A phenylalanine on a short helix is the most distinctive residue of the site considered here, offering an aromatic surface right beside an acidic aspartate. It belongs to the target, a bacterial DprA winged helix domain-containing protein.

Target sequence: MLREFKIQKSKVKSESQKFANLSKDEMRIVRVLENESLQFDEIVRKLKIDSAKLGTILSFMEVKGLLKNSGGSYSLSN

The binder is a nanobody, which starts as: QVQLVESGGGLVQAGGSLRLSCAASGSPVSGSINGWYRQAPGKQRELVATILSDGETLYADSVKGRFTISRDNAKNTVYLQMNSLKPEDTAVYYCRHFGYRGGRYRFYWGQGTQVTVSS

Modelled complex:
């Protein structure tokens, strides 16, 4: 299940390629972060998602280079 | 209360090795998600390595093959073995713990340990 950064590492990504094959929950996270940075608990409240599940998903998205965490706030990577 | 204490940083020559430790209290590292981040002066904090709930490990491209994350569940401690160090690895290194305490999962951060790699 878990993978290294293989696809993100080997080529320049377009925005559409970068977000291709996102799960439903990953897309929900992308949508709430489109125009803002949010703390972990704010994302939990906005999406009403289980916090253990959210933490796992956010960790995967960070590793894929889709998100960054700066001082406790998540934002989309560009 | 959850506390994370990083140690093992210091000054080392390029090509050298260091092992960082993150001792956690108040929340188990077993079955959690743990990571190491670093922040160089004037730069944003960046992910270095993650060890996931099932023990799988993931690394940033810049450290792959040189750094190894691991954990010792009995000591409730997470490690970062850093080999073949380069001046660009100079940064404050922070551990991050995603774990259970008080009925919920949360992210916790350590206060950081300085690593300086001289040429």
């Amino acid at each position: 299940m878990l993978r290294e950064f293989k696809i993100q590492k080997s080529k320049v990504k377009s925005e559409s390629q970068k977000f291709a094959n996102l799960s439903k929950d990953e897309m929900r996270i992308v949508r709430v972060l489109e125009n803002e940075s949010l703390q972990f608990d704010e994302i939990v409240r906005k999406l009403k998602i289980d916090s253990a599940k959210l933490g796992t998903i956010l960790s995967f998205m960070e590793v894929k280079g889709l998100l960054k965490n700066s001082g406790g706030s998540y934002s989309l990577s560009n | 209360q959850v506390q994370l204490v990083e140690s093992g940083g210091g000054l080392v020559q390029a090509g050298g090795s260091l092992r960082l430790s993150c001792a956690a209290s108040g929340s188990p590292v077993s079955g959690s998600i743990n990571g190491w981040y670093r922040q160089a002066p004037g730069k944003q904090r960046e992910l270095v390595a993650t060890i996931l709930s099932d023990g799988e490990t993931l690394y940033a491209d810049s450290v792959k093959g040189r750094f190894t994350i691991s954990r010792d569940n009995a000591k409730n401690t997470v490690y970062l073995q850093m080999n073949s160090l380069k001046p660009e690895d100079t940064a404050v290194y922070y551990c991050r713990h995603f774990g259970y305490r008080g009925g919920r999962y949360r992210f916790y951060w350590g206060q950081g340990t300085q690593v300086t790699v001289s040429s």

All structures and changes in binding come from computation, and none has been measured. Numbering runs sequentially along each chain, without an antibody scheme. Every substitution is in the nanobody, and each mutant is made from and compared with the incumbent, the best design so far.

What happens with R96V and Y105M in CDR3, where R96 forms a salt bridge with target E62 and a hydrogen bond to target Y74, and Y105 rests on target A52? The pair is predicted to be harmful and is dropped. No reliable bound arrangement emerges. Valine cannot make arginine's polar contacts, a plausible cause, though losing the tyrosine may also matter.

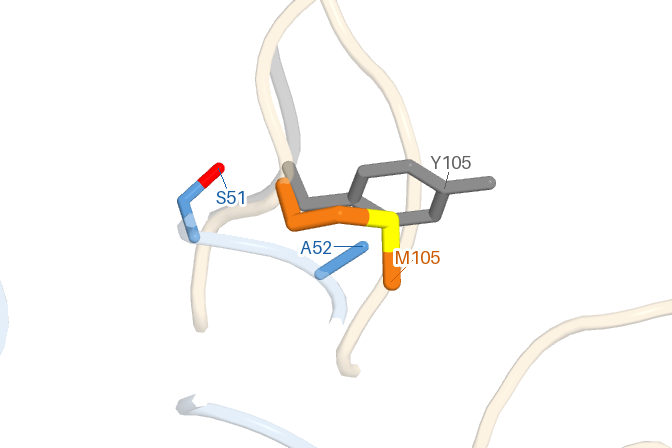
Y105M is overlaid on the incumbent's pose, with the old side chain gray, the new one orange and target S51 and A52 blue. The close-ups each come from a single predicted structure, whose polar contacts are dashed; the discussion ignores those that don't recur across predictions.

How do T50W, E56W and F98R fare, given that in CDR2 T50 grazes target V63 and E56 has no steady partner, while F98 in CDR3 lies against target F40, A52 and G55? Predicted binding is reduced, and the starting design stays. The mutant's placement is uncertain. A charge may suit that nonpolar patch poorly, but two bulky tryptophans arrive with it.

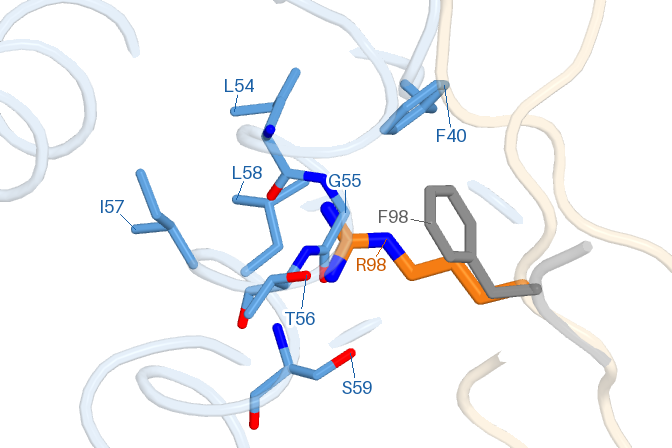
F98R is overlaid on the incumbent's pose near target F40, G55, T56 and S59.

Does D54G matter, at a CDR2 position with no lasting target contact? It is predicted to be neutral and is not kept. Glycine finds no partner either. Elsewhere, binder F107 gains contact with target Y74 while binder R106 loses its salt bridge to target D41, changes that may offset each other.

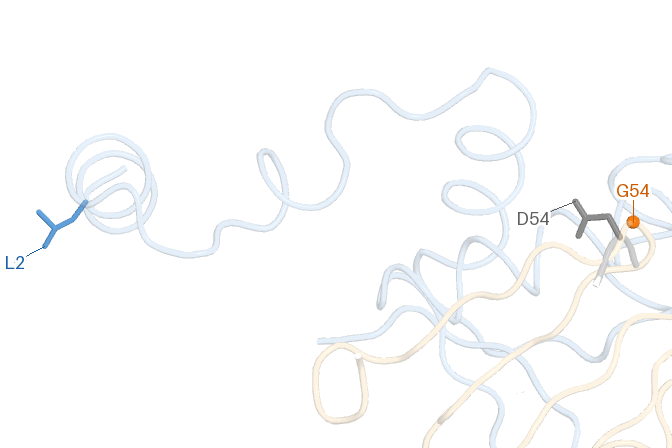
D54G is shown with target L2.

What about T50W alone, replacing the threonine that skims target V63? It is expected to hurt and is discarded. The nanobody has no dependable pose, perhaps because tryptophan is too large for the space beside the target helix.

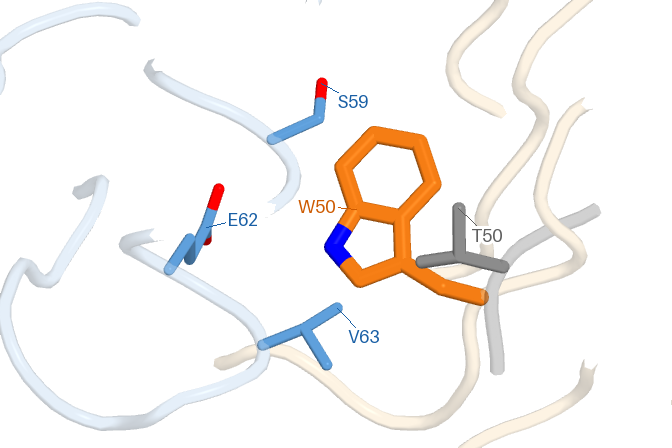
T50W is shown with target S59, E62 and V63.

What do I33V and R96K do, when I33 in CDR1 sits on target T56 and S59, and R96 bonds to target E62 and Y74? Together they are predicted to impair binding, and neither is retained. No clear complex is modelled. Both look conservative, but valine has less reach and lysine lacks arginine's spread of hydrogen bond donors, so either could be responsible.

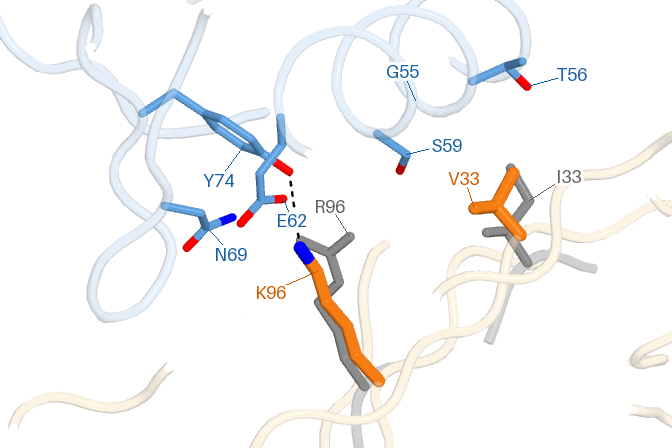
R96K and I33V are shown with target T56, S59, E62 and Y74.

How does F98K fare on its own, replacing the ring against target F40, A52 and G55? It is predicted to be deleterious, so phenylalanine stays. The pose is unresolved, but this patch offers little to compensate a buried charge and probably prefers a flat, nonpolar partner.

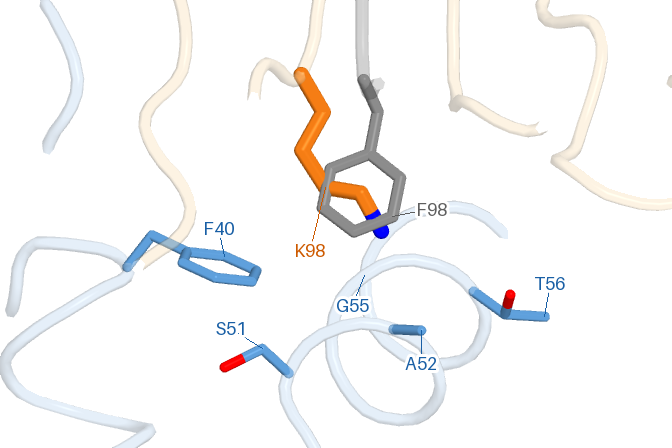
F98K is shown with target F40, A52 and G55.

What follows from I33M, lengthening the side chain that meets target T56 and S59? Predicted binding is unchanged, and the incumbent stands. Methionine keeps both contacts and adds target G55. The cost of ordering a flexible chain may cancel the extra packing.

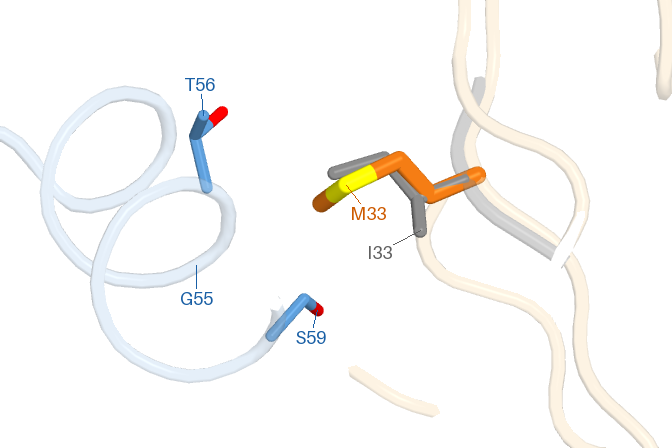
I33M is shown with target G55, T56 and S59.

What comes of E56T with F107M, where E56 has no steady contact and F107 in CDR3 leans on target F40 and G55? Predicted binding is improved, and both enter the new incumbent. The threonine stays clear of the target, while methionine lies against target N69, G72 and Y74. The pose shifts: binder Y105 gains target F40 and S51, binder I33 gains target G55, and binder F98 leaves target A52. This repacking may explain the gain, though neither substitution is tested alone.

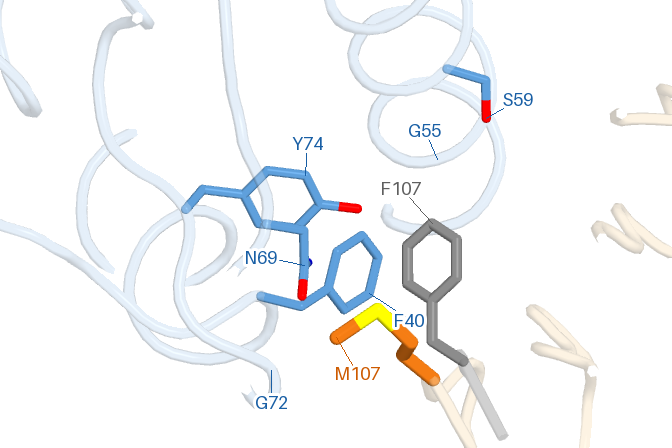
F107M is shown with target F40, G55, N69, G72 and Y74.

How about I33F and G99V, with I33 now on target G55 and T56, and G99 in CDR3 lacking a stable contact? They are predicted to be very harmful and are set aside. No trustworthy pose remains to apportion blame. Valine may restrict a backbone shape that glycine allows, or the new ring may fit poorly in this particular combination.

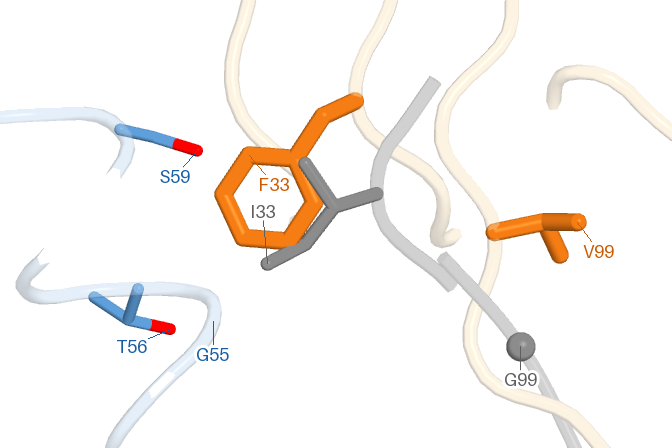
I33F and G99V are shown with target G55, T56 and S59.

What is the effect of T56G, L58V and R106P, when binder T56 has no regular partner, L58 in CDR2 covers target F60 and V63, and R106 in CDR3 pairs with target D41? Predicted binding is sharply reduced, leaving the incumbent in place. The complex is poorly defined. Proline cannot keep the salt bridge and may distort the loop, while the shorter valine may loosen hydrophobic packing.

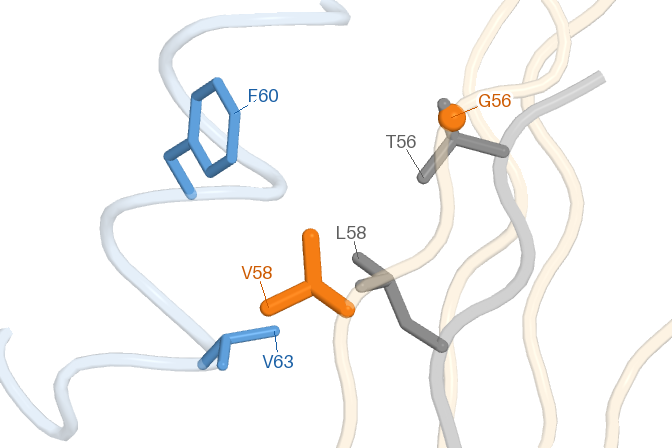
L58V and T56G are shown with target F60 and V63.

Where do I33F, Y100F and M107D lead, given that I33 meets target G55 and T56, Y100 in CDR3 brushes target A52, and M107 lies on target N69, G72 and Y74? They are expected to help greatly, and all three are carried forward. Binder F33 spans target A52, G55 and T56, while F100 only grazes target S51 and D107 target G72. Binder L58 gains target S59, but R96 loses its salt bridge to target E62 and F98 leaves target G55. A ring lying over the helix's small residues is a plausible benefit, but the contacts alone do not explain so large a gain, and credit belongs to the set.

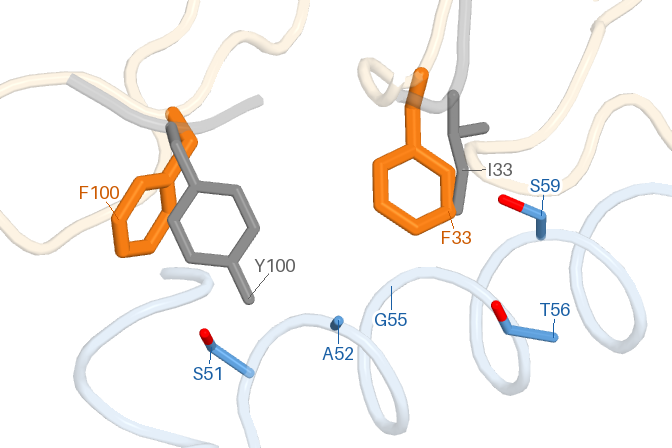
I33F and Y100F are shown with target S51, A52, G55 and T56.

What results from L52K, F100Y and R104E, where L52 in CDR2 touches target F60, F100 skims target S51, and R104 in CDR3 now forms a salt bridge with target D41? The trio is predicted to impair binding severely and is rejected. It cannot be placed reliably. Glutamate would probably repel the target aspartate, and lysine may be a poor substitute for leucine against an aromatic ring.

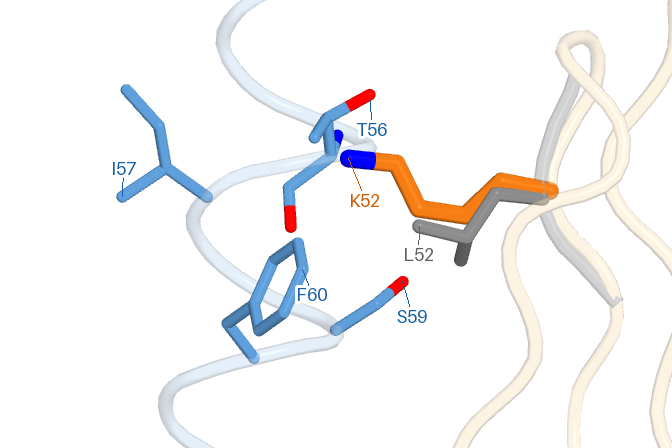
L52K is overlaid on the incumbent's pose near target T56, S59 and F60.

What does S53P do to a design whose CDR2 serine just reaches target T56? It is predicted to be beneficial and joins the incumbent. Proline has no steady target contact, and binder F33 loses target A52, so contacts do not explain the result. Proline may hold the loop in a favorable shape.

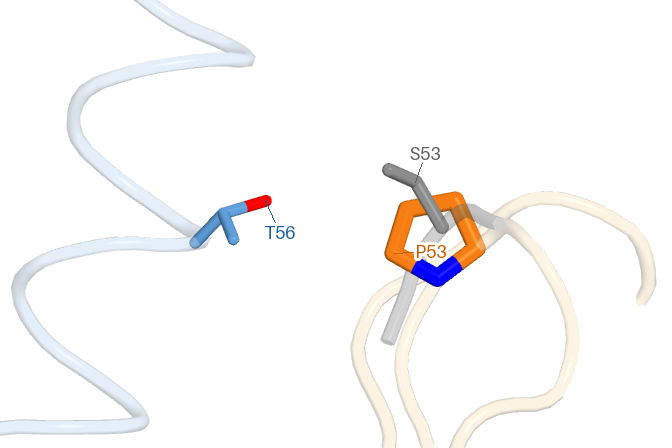
S53P is shown with target T56.

How do L58T, F98L and Y105N play out, when L58 covers target S59, F60 and V63, F98 meets target F40, and Y105 spans target F40, S51 and A52? They are expected to hurt badly, and none is kept. No convincing complex appears. Three packing side chains shrink at once, probably weakening both hydrophobic patches.

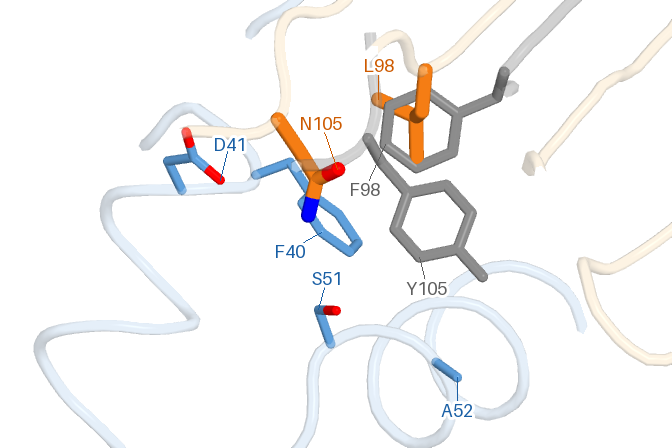
Y105N and F98L are shown with target F40, D41, S51 and A52.

What of T50D, Y59R and Y105H, with T50 lightly touching target S59, Y59 in CDR2 grazing target V63, and Y105 on target F40, S51 and A52? Predicted binding is reduced, so the incumbent holds. Aspartate hydrogen bonds to target S59, and arginine still only grazes target V63. Histidine sits against target F40 and D41, hydrogen bonding to the latter, including through backbone. Binder L52 gains target T56, but framework Q44 loses its hydrogen bond to target K68, and R104 its bridge to target D41. The new bonds apparently fail to repay these losses and the tyrosine's broader packing.

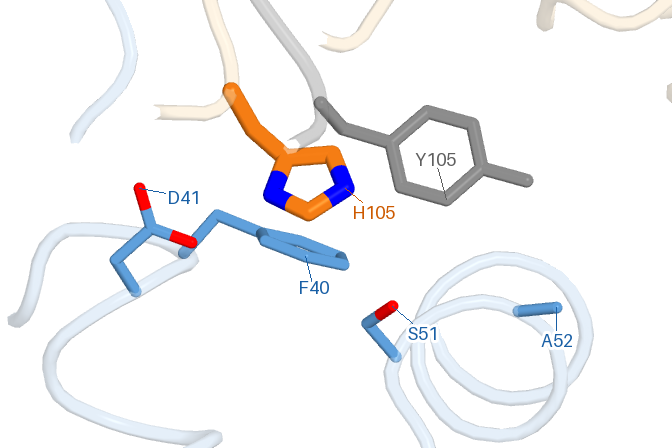
Y105H is shown with target F40, D41, S51 and A52.

What happens under L52W, F100S and Y105V, where L52 brushes target T56, S59 and F60, F100 skims target S51, and Y105 rests on target F40, S51 and A52? This mutant is predicted to be strongly deleterious and is dropped. Its pose is uncertain. Valine probably cannot cover the tyrosine's patch, and tryptophan may crowd the target helix.

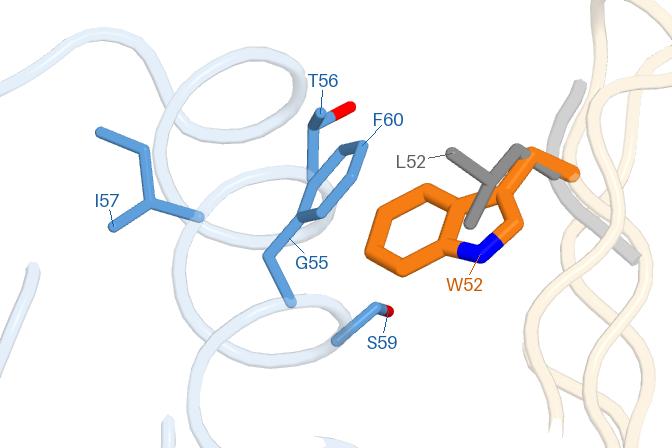
L52W is overlaid on the incumbent's pose near target T56, S59 and F60.

Does G102S make a difference, at a CDR3 glycine with no persistent target contact? It is predicted to be harmless but brings no gain, so glycine stays. Serine also finds no partner, which suggests room for a small side chain here.

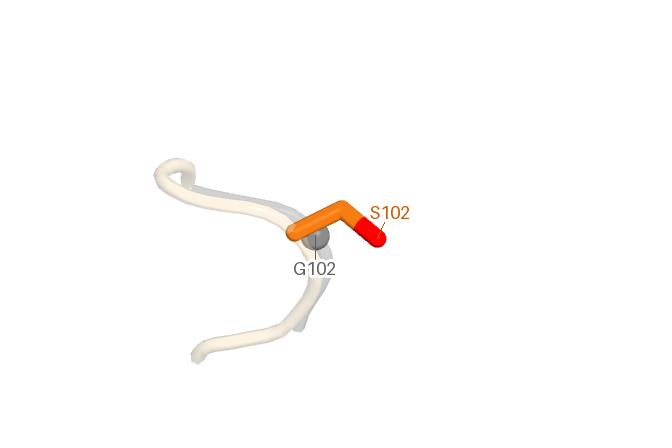
G102S is shown with no target residue close enough to draw.

How do F98S and D107S fare, with F98 against target F40 and D107 just reaching target G72? Predicted binding is greatly reduced, and both are discarded. Neither serine holds a contact. Binder F100 moves onto target F40 and S51, but Y105 loses target S51 and A52, and R104 its bridge to target D41. The ring at binder position 98 may help organize its neighbors, although this pair does not isolate it.

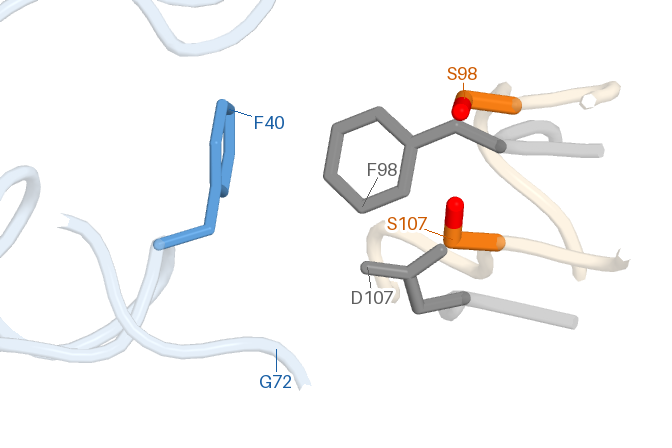
F98S and D107S are shown with target F40 and G72.

What comes of F100N, R104M and D107Y, when F100 grazes target S51, R104 pairs with target D41, and D107 brushes target G72? They are predicted to impair binding markedly and are not adopted. Tyrosine hydrogen bonds to target N69 and Y74 and lies against target G72 and Y74. However, asparagine has no steady contact, methionine merely skims target D41, and binder Q44 and R96 lose their hydrogen bonds to target K68 and Y74. The lost polar anchors probably outweigh the new contacts.

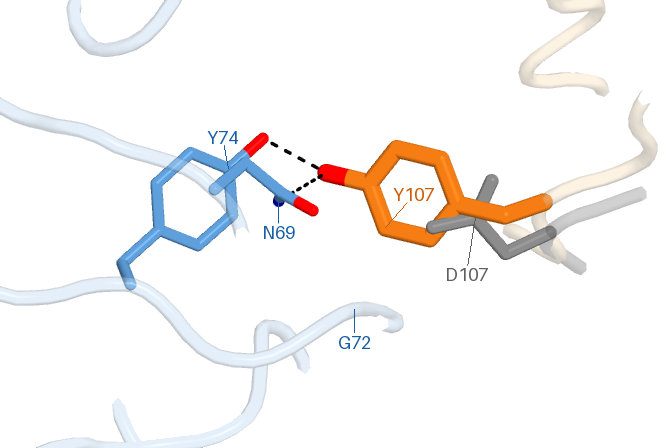
D107Y is shown with target N69, G72 and Y74.

The best design overall carries I33F, S53P, E56T, Y100F and F107D. Its interface is modelled with confidence, and its predicted binding is far better than that of the start.

Final sequence: QVQLVESGGGLVQAGGSLRLSCAASGSPVSGSFNGWYRQAPGKQRELVATILPDGTTLYADSVKGRFTISRDNAKNTVYLQMNSLKPEDTAVYYCRHFGFRGGRYRDYWGQGTQVTVSS

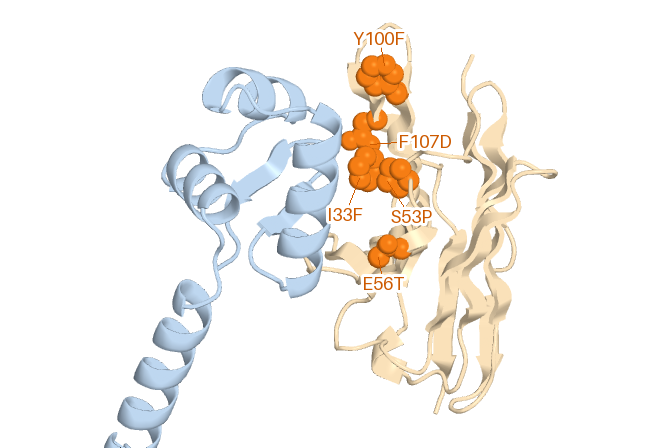
The final complex shows the target in pale blue and the binder in pale orange, with side chains that differ from the start as orange spheres.

The predictions favor a binder with aromatic rings at positions 98 and 105 around target F40, a phenylalanine at 33 over target G55 and T56, and leucines at 47 and 58 around target V63. Polar anchors surround this packing: binder R104 pairs with target D41, R96 bonds to target Y74, and framework Y37 and Q44 bond to target E62 and N69 and to target K68, respectively. Proline is favored at binder position 53, whereas F33, T56, F100 and D107 in the binder are supported only in combination. The predictions argue against charged or small residues at 98, tryptophan at 50, and combinations that remove the tyrosine at 105 or the arginine facing target D41, even when they bring new hydrogen bonds.